The target is a DUF6894 family protein from Methylobacterium.

Target sequence: MYQRYFFDLTDGLTTIRDDRGVEVYGLSMAVLYAREAVEEMRQSGELIQFGDDWQFLVRTDDGTVLATVDVSGVYSLN

Starting nanobody sequence, numbered sequentially: DVQLVESGGGLVQPGGSLRLSCAASGFTFSSYDMGWFRQAPGKEREFIGSIDRSGGETYYAVSEKGRFTISRDNSKNTLYLQMNSLRPEDTAVYYCAANKFRYVSIIWDYWGQGTLVTVSS

The predicted pose of the binder on its target:
């Protein structure tokens, strides 16, 4: 089922919220897209400013966090 | 020199309509997803909605409830916001913004300077 997932970037103290999200089919696809977002930001040079302790939170619009993807692209399901 | 220039703001009565435009230059407009934001006096900036770079998909924040329509014309490098059924609570400075990332909207690369919309009887 297609659902909108949001990829917030956080270090546990500060959270930068994703305004738009993406519509994808299921949580497994959402995690893959979050890993693509890490690579997109790495290749653009944006990750330099965030360091190794940052991660993406994969959430639904109600704020429920379903997975995390760290800067290396390693992920955990909730 | 990257520029986003909003226009079309002004004074309008409750229940009225306005169409805002955002003229883009200095970057490849068709390679960016675009968004509209607003900031009312004394409030934090609020996301209104976005449109993907092809113009094929739009996303709106839940609070807008179908009163606003976002469109774009890549041949004119212009983004639009049609606002209908305006209320005093819609009074704000309206900003357009551009995002180069395909998968996230945590960073908006370019911002306009804003156009004021005042909704008052």
């Amino acid at each position: 089922m297609y659902q909108r997932y949001f990829f917030d970037l956080t270090d546990g103290l500060t959270t930068i919220r994703d305004d738009r999200g993406v519509e994808v089919y299921g949580l497994s696809m959402a995690v893959l897209y979050a890993r693509e977002a890490v690579e997109e930001m790495r290749q653009s040079g944006e990750l330099i400013q965030f360091g190794d302790d940052w991660q993406f939170l994969v959430r639904t619009d109600d704020g429920t966090v379903l997975a995390t993807v760290d800067v290396s692209g390693v992920y955990s399901l909730n | 020199d990257v520029q986003l220039v909003e226009s079309g703001g002004g004074l309008v009565q409750p229940g009225g309509s306005l169409r805002l435009s955002c003229a883009a230059s200095g970057f490849t407009f068709s390679s960016y997803d675009m968004g509209w934001f607003r900031q009312a006096p004394g409030k934090e900036r609020e996301f209104i909605g976005s449109i993907d770079r092809s113009g094929g998909e739009t996303y709106y924040a839940v609070s807008e409830k179908g009163r606003f329509t976002i469109s774009r014309d890549n041949s004119k490098n212009t983004l639009y916001l049609q606002m209908n059924s305006l209320r005093p609570e819609d009074t704000a400075v309206y900003y357009c913004a551009a995002n180069k990332f395909r998968y996230v909207s945590i960073i908006w690369d370019y911002w306009g300077q804003g156009t004021l919309v005042t909704v008052s009887s």

All structures and binding changes described here are computational predictions, not measurements.

## Mutant 1: Y59E

Binder Y59, in CDR2, rests against target R4, F6 and R20. Would you classify Y59E as likely to enhance affinity, reduce it, or be neutral?

Result: Predicted to be strongly affinity-reducing, so the starting design remains the incumbent, the best so far. No reliable binding pose emerges. Glutamate might seem suited to nearby arginines, but the ring's packing probably matters more.

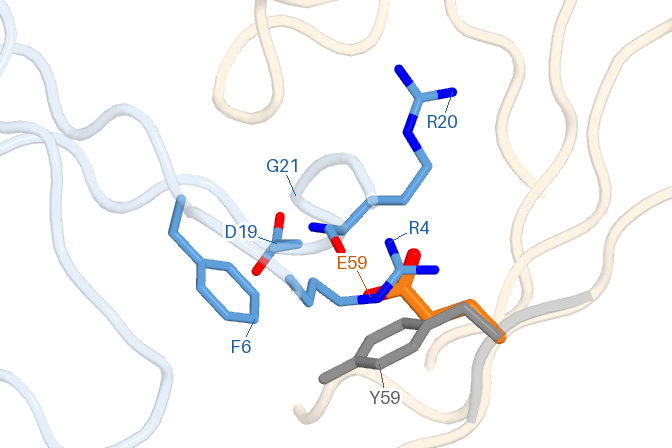
Y59E overlaid on the earlier pose, with the old side chain gray, the new one orange, and target residues including R4, F6 and R20 blue. Only one of the repeated predictions is pictured each time, with dashes for its possible hydrogen bonds; the discussion ignores those that don't recur across predictions.

## Mutant 2: D33E

Binder D33, in CDR1, forms a salt bridge with target R20. Is D33E predicted to be a poorer binder than the incumbent?

Result: Yes, a poorer binder in the model, with an uncertain pose. The charge is unchanged, so the extra methylene may place the carboxylate awkwardly.

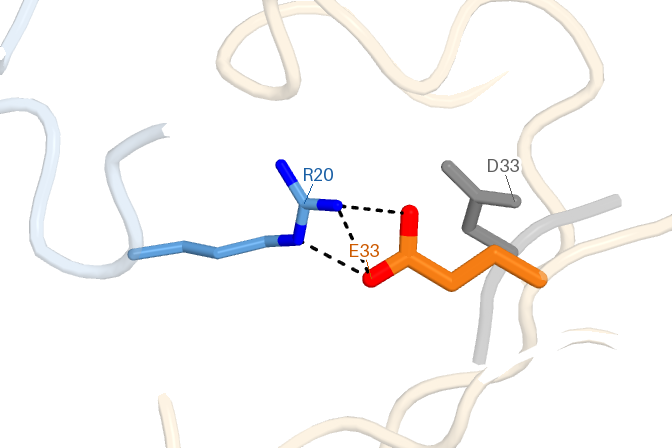
D33E beside target R20.

## Mutant 3: I106K

Binder I106, in CDR3, sits against target L9, I16, D18, M41 and F56. If you were considering ordering I106K, would you expect better or worse binding than the incumbent's?

Result: Much worse; predicted binding drops sharply. The mutant cannot be placed with confidence. A long, charged lysine probably suits this mostly hydrophobic patch badly, despite the nearby aspartate.

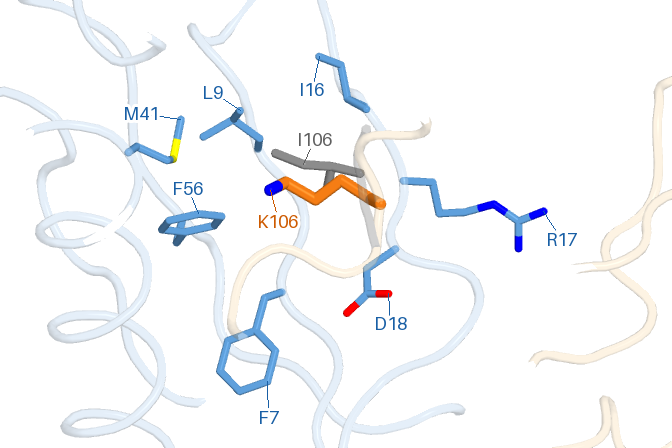
I106K among target L9, I16, D18, M41 and F56.

## Mutant 4: S105W

Binder S105, in CDR3, makes backbone hydrogen bonds with target D18 and D19, and both touches and hydrogen-bonds to target R20. Could you say whether S105W is a favourable change?

Result: Yes, predicted to be favourable, and this mutant becomes the incumbent. The tryptophan spreads across target F7, D18, R20, G21 and V22. Its broad surface appears to outweigh the loss of the serine's hydrogen bonds and of the salt bridge between binder D33 and target R20.

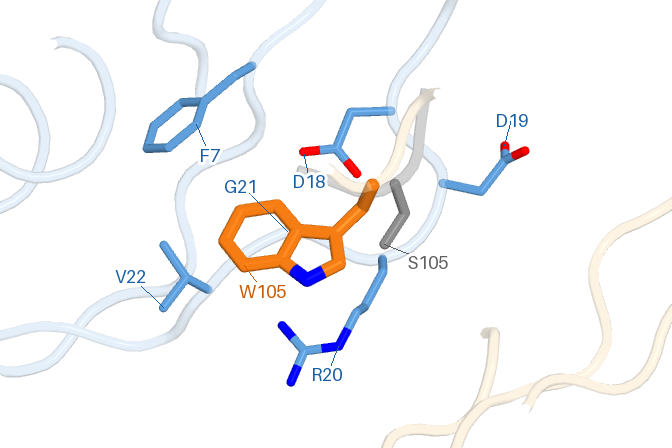
S105W with target F7 and the stretch from D18 to V22.

## Mutant 5: Y103L

Binder Y103, in CDR3, lies along the target helix at Y33, E36 and A37, with a backbone hydrogen bond to E40. Should Y103L be expected to raise affinity, lower it, or leave it alone?

Result: Predicted affinity is lower. Leucine reaches the same helix residues, but binder W105 loses contact with target F7 and D18. A branched side chain may support the loop less well than tyrosine does.

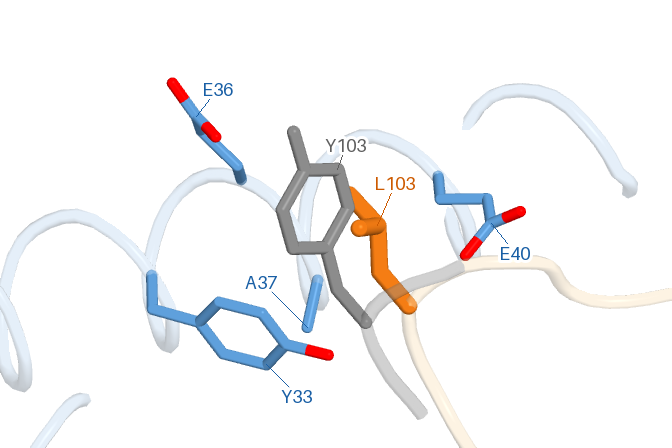
Y103L beside target Y33, E36, A37 and E40.

## Mutant 6: V104Y

Binder V104, in CDR3, touches target A37 and M41. Does V104Y make a poorer binder than the incumbent in the model?

Result: Yes, a poorer predicted binder. Tyrosine meets target M41 and E46 and makes a backbone hydrogen bond to E40. Contacts shift elsewhere too: binder I106 leaves target L9, and binder Y59 leaves target R4. The larger ring may force the nanobody to sit differently.

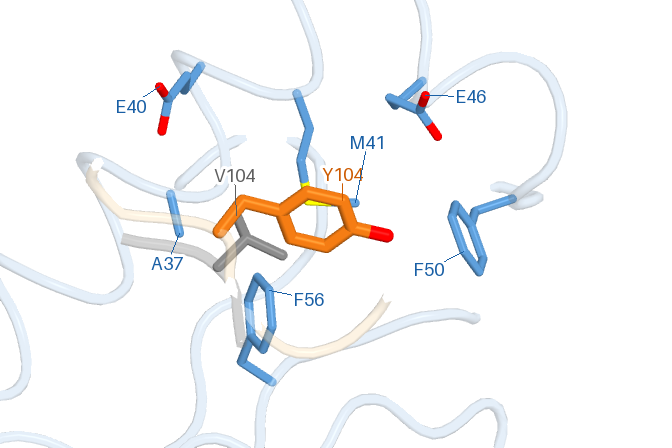
V104Y with target A37, E40, M41 and E46.

## Mutant 7: I106A

In the incumbent, binder I106 contacts target L9, I16 and D18. Would you expect I106A to bind better or worse?

Result: Better; predicted binding improves, and the incumbent is now S105W/I106A. Alanine still touches target I16 and D18. Binder V104 gains contact with target F56, binder F101 with target M41, and binder K100 forms a salt bridge with target E46. Removing bulk may let the rest of CDR3 settle closer.

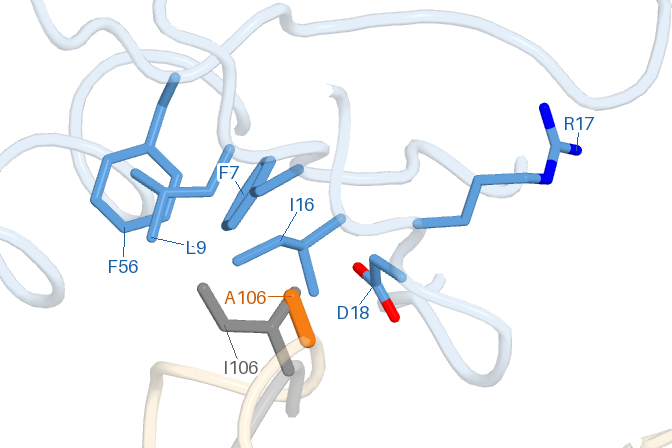
I106A among target L9, I16, D18 and F56.

## Mutant 8: F101H

Binder F101, in CDR3, leans on target E40, M41 and E46. Is F101H likely to be favourable for binding?

Result: No, predicted to be unfavourable. Histidine touches and hydrogen-bonds to target E46 but gives up E40 and M41. The polar bond apparently cannot replace phenylalanine's hydrophobic contact with the helix.

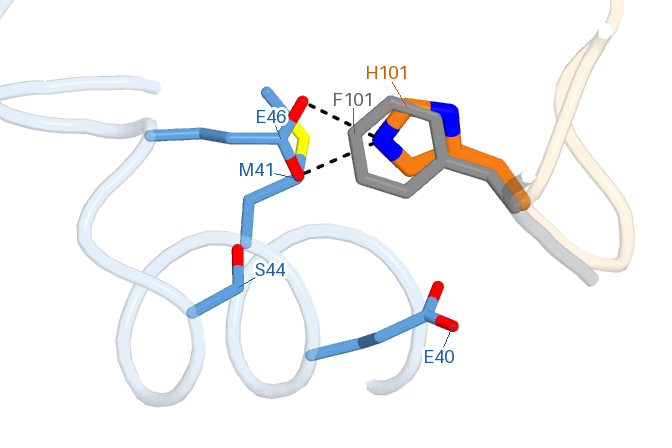
F101H near target E40, M41, S44 and E46.

## Mutant 9: V104N

Binder V104 now nestles among target A37, M41 and F56. How would you classify V104N: affinity-enhancing, affinity-reducing, or neutral?

Result: Computed to be strongly affinity-reducing. Asparagine keeps target F56 and adds a backbone hydrogen bond to E40, but loses A37 and M41. Its size is close to valine's, so the likely cost is putting a polar amide in a nonpolar site.

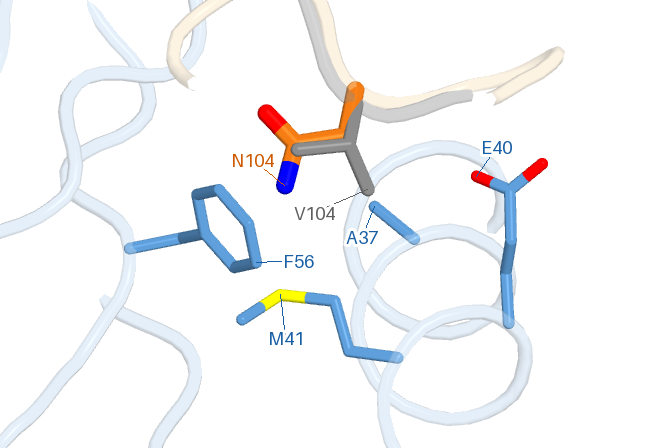
V104N with target A37, E40, M41 and F56.

## Mutant 10: Y103F

Binder Y103 still lies against target Y33, E36 and A37, and Y103F removes only its hydroxyl. Is this mutant expected to be a poorer binder than the incumbent?

Result: Yes, it is modelled as poorer. Phenylalanine retains those contacts and the backbone hydrogen bond to target E40. The hydroxyl seems to matter, though the contacts do not show why.

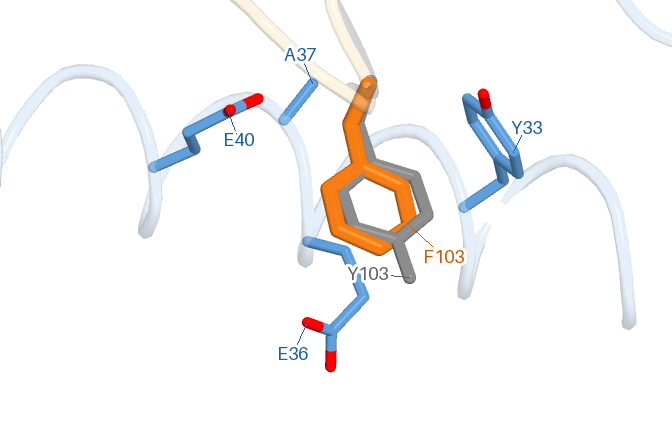
Y103F alongside target Y33, E36, A37 and E40.

## Mutant 11: K100N

Binder K100, in CDR3, has a salt bridge to target E46. Before ordering K100N, would you bet on better or worse binding?

Result: Better; computed binding improves, making K100N/S105W/I106A the incumbent. Asparagine only grazes target E40, but hydrogen bonds appear elsewhere: binder S50 to target R20, binder W105 to target Y33, and a backbone bond between binder R102 and that same tyrosine. Meanwhile, W105 leaves target F7, D18 and G21. The gain is probably indirect, arising from this rearrangement.

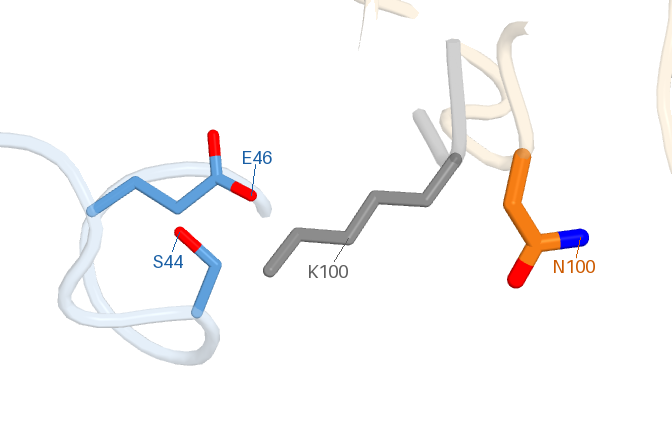
K100N near target S44 and E46.

## Mutant 12: D109H

Binder D109, in CDR3, has no consistent contact with the target. Could D109H be a favourable change?

Result: No, the prediction is unfavourable. Histidine makes no lasting contact either, yet the hydrogen bonds gained with K100N vanish and binder W105 resumes its earlier packing. This position may influence the shape of the loop.

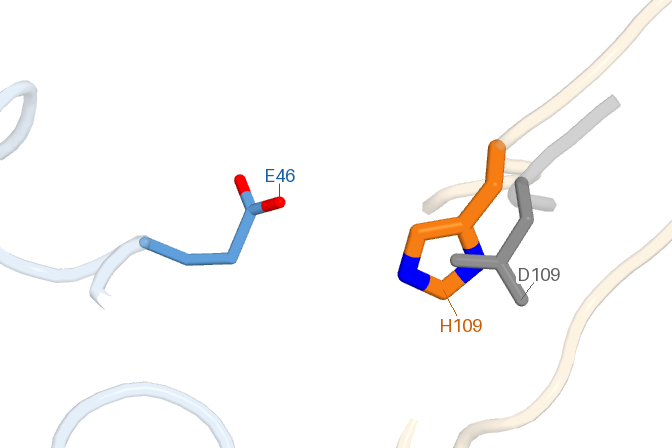
D109H with target E46.

## Mutant 13: S50D

Binder S50, in CDR2, hydrogen-bonds to target R20. Is S50D likely to enhance affinity, reduce it, or be neutral?

Result: Predicted to be neutral, so serine stays. Aspartate sits against target R20 and forms a salt bridge with it. The cost of stripping water from the charges may cancel their attraction.

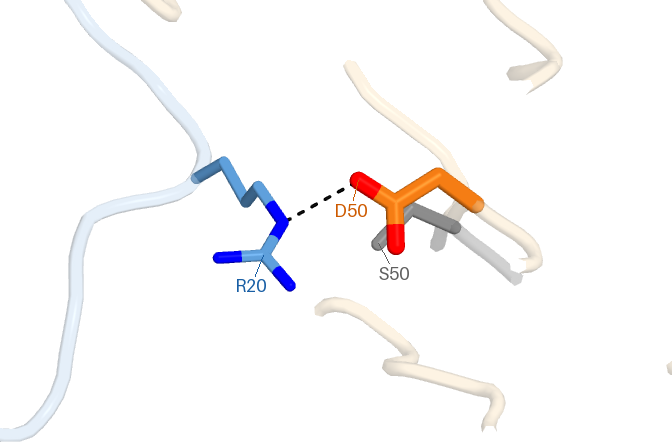
S50D beside target R20.

## Mutant 14: I107M

Binder I107, in CDR3, touches target L9 and I16. Would I107M be a poorer binder than the incumbent?

Result: No, about equivalent in the model, and the incumbent is kept. Methionine contacts target F50 instead, apparently exchanging one hydrophobic patch for another of similar value.

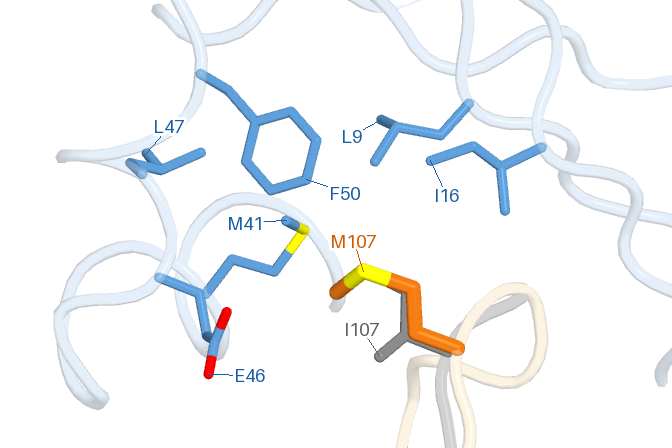
I107M among target L9, I16 and F50.

## Mutant 15: A106Y

Binder A106 tucks against target I16 and D18. If you ordered A106Y, should you expect better or worse binding?

Result: Far worse; predicted binding falls steeply, and no dependable pose is found. Together with the lysine and isoleucine comparisons, this suggests that the loop fits best with a small residue here.

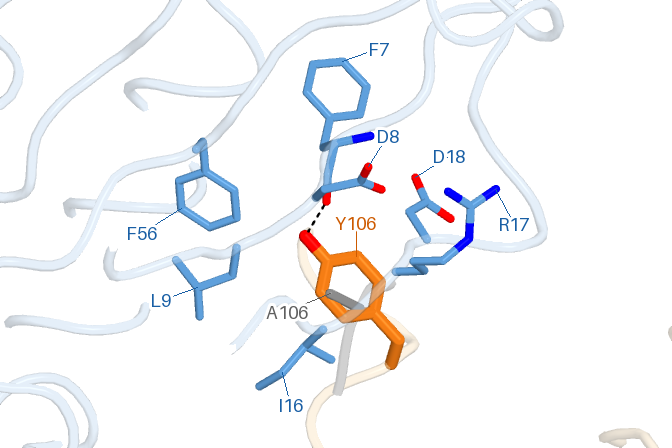
A106Y with target F7, L9, I16, D18 and F56.

## Mutant 16: Y59P

Binder Y59 now rests on target R4 and R20. Would you call Y59P favourable for binding?

Result: No, it is computed to be unfavourable. Proline touches both arginines, but the hydrogen bond from binder S50 to target R20 is lost. Like glutamate, proline lacks the broad aromatic face that probably suits these side chains, and it may also strain the backbone.

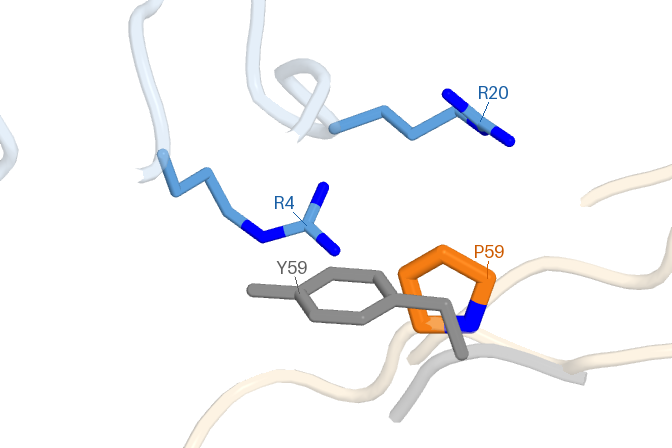
Y59P beside target R4 and R20.

## Mutant 17: Y103P

Binder Y103 covers target Y33, E36, A37 and E40, with a backbone hydrogen bond to E40. Would you class Y103P as affinity-enhancing, affinity-reducing, or neutral?

Result: Strongly affinity-reducing in the prediction, with no trustworthy pose. Proline removes both the aromatic ring and the backbone NH, and restricts the loop. Leucine and phenylalanine preserve the backbone bond, which may explain their milder losses.

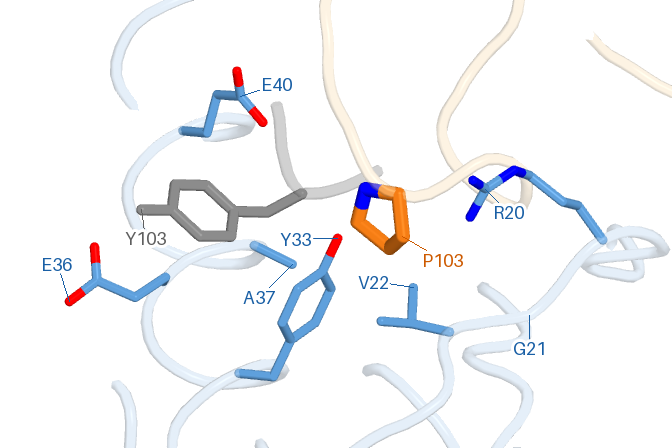
Y103P overlaid on the earlier pose, with target Y33, E36, A37 and E40.

## Mutant 18: W105E

Binder W105 lies against target R20 and hydrogen-bonds to target Y33. Is W105E predicted to bind more poorly than the incumbent?

Result: Yes, predicted binding is poorer. Glutamate keeps a hydrogen bond to target Y33 and forms a salt bridge with R20, but also sits close to the target's negatively charged D18. That repulsion and the loss of the large ring probably outweigh the new pairing.

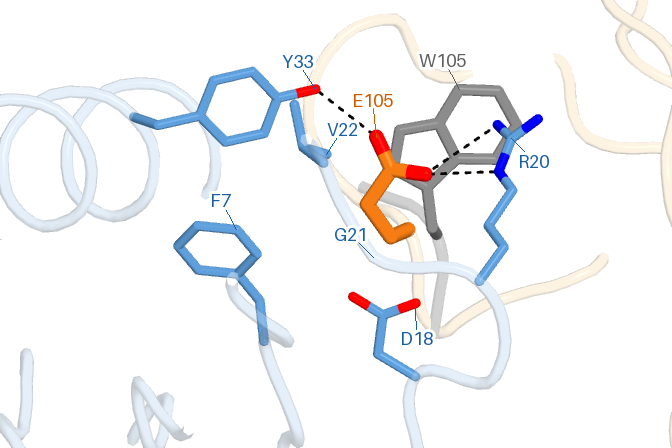
W105E among target D18, R20, V22 and Y33.

## Mutant 19: S50R

Binder S50 still has its hydrogen bond to target R20. Would you order S50R expecting better or worse binding?

Result: Much worse; modelled binding drops heavily, and the complex has no well-defined arrangement. Since serine and aspartate are both tolerated, a long, positive side chain probably crowds and repels target R20.

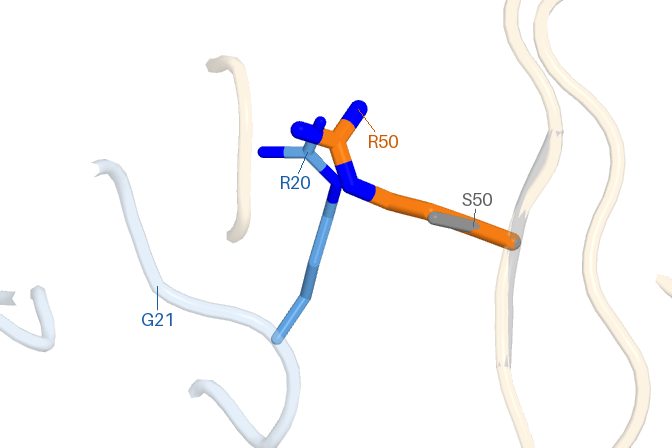
S50R overlaid on the earlier pose, with target R20 and G21.

## What this target wants

The best design in the series is K100N/S105W/I106A, predicted to bind far better than the start, with a confidently modelled interface.

Final sequence: DVQLVESGGGLVQPGGSLRLSCAASGFTFSSYDMGWFRQAPGKEREFIGSIDRSGGETYYAVSEKGRFTISRDNSKNTLYLQMNSLRPEDTAVYYCAANNFRYVWAIWDYWGQGTLVTVSS

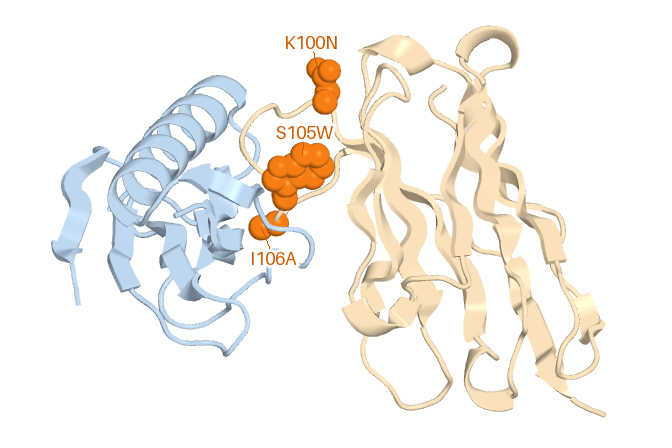
The final complex, with the target pale blue, the binder pale orange, and the side chains of K100N/S105W/I106A as orange spheres.

The predictions favour a CDR3 that spans the target helix from Y33 to S44 and the loop from I16 to R20. On the helix side, they prefer phenylalanine at binder position 101, tyrosine at 103 and a compact, nonpolar valine at 104, with backbone hydrogen bonds at 102 and 103. Toward the loop, they prefer a large tryptophan at 105 next to a small alanine at 106, followed by a hydrophobic isoleucine or methionine at 107. Asparagine at 100 and aspartate at 109 are favoured despite little direct contact, perhaps because they help shape CDR3.

Outside CDR3, the modelled interface centres on target R20, which is met by binder framework residue F47, an aromatic tyrosine at 59 and a short polar residue at 50, either serine or aspartate.

The largest predicted penalties mark what to avoid in the binder: lysine or tyrosine at 106, a polar amide at 104, proline at 103, glutamate at 59 and arginine at 50. Overall, the predictions favour side chains whose size and polarity fit their site, and an added salt bridge is no guarantee of improvement.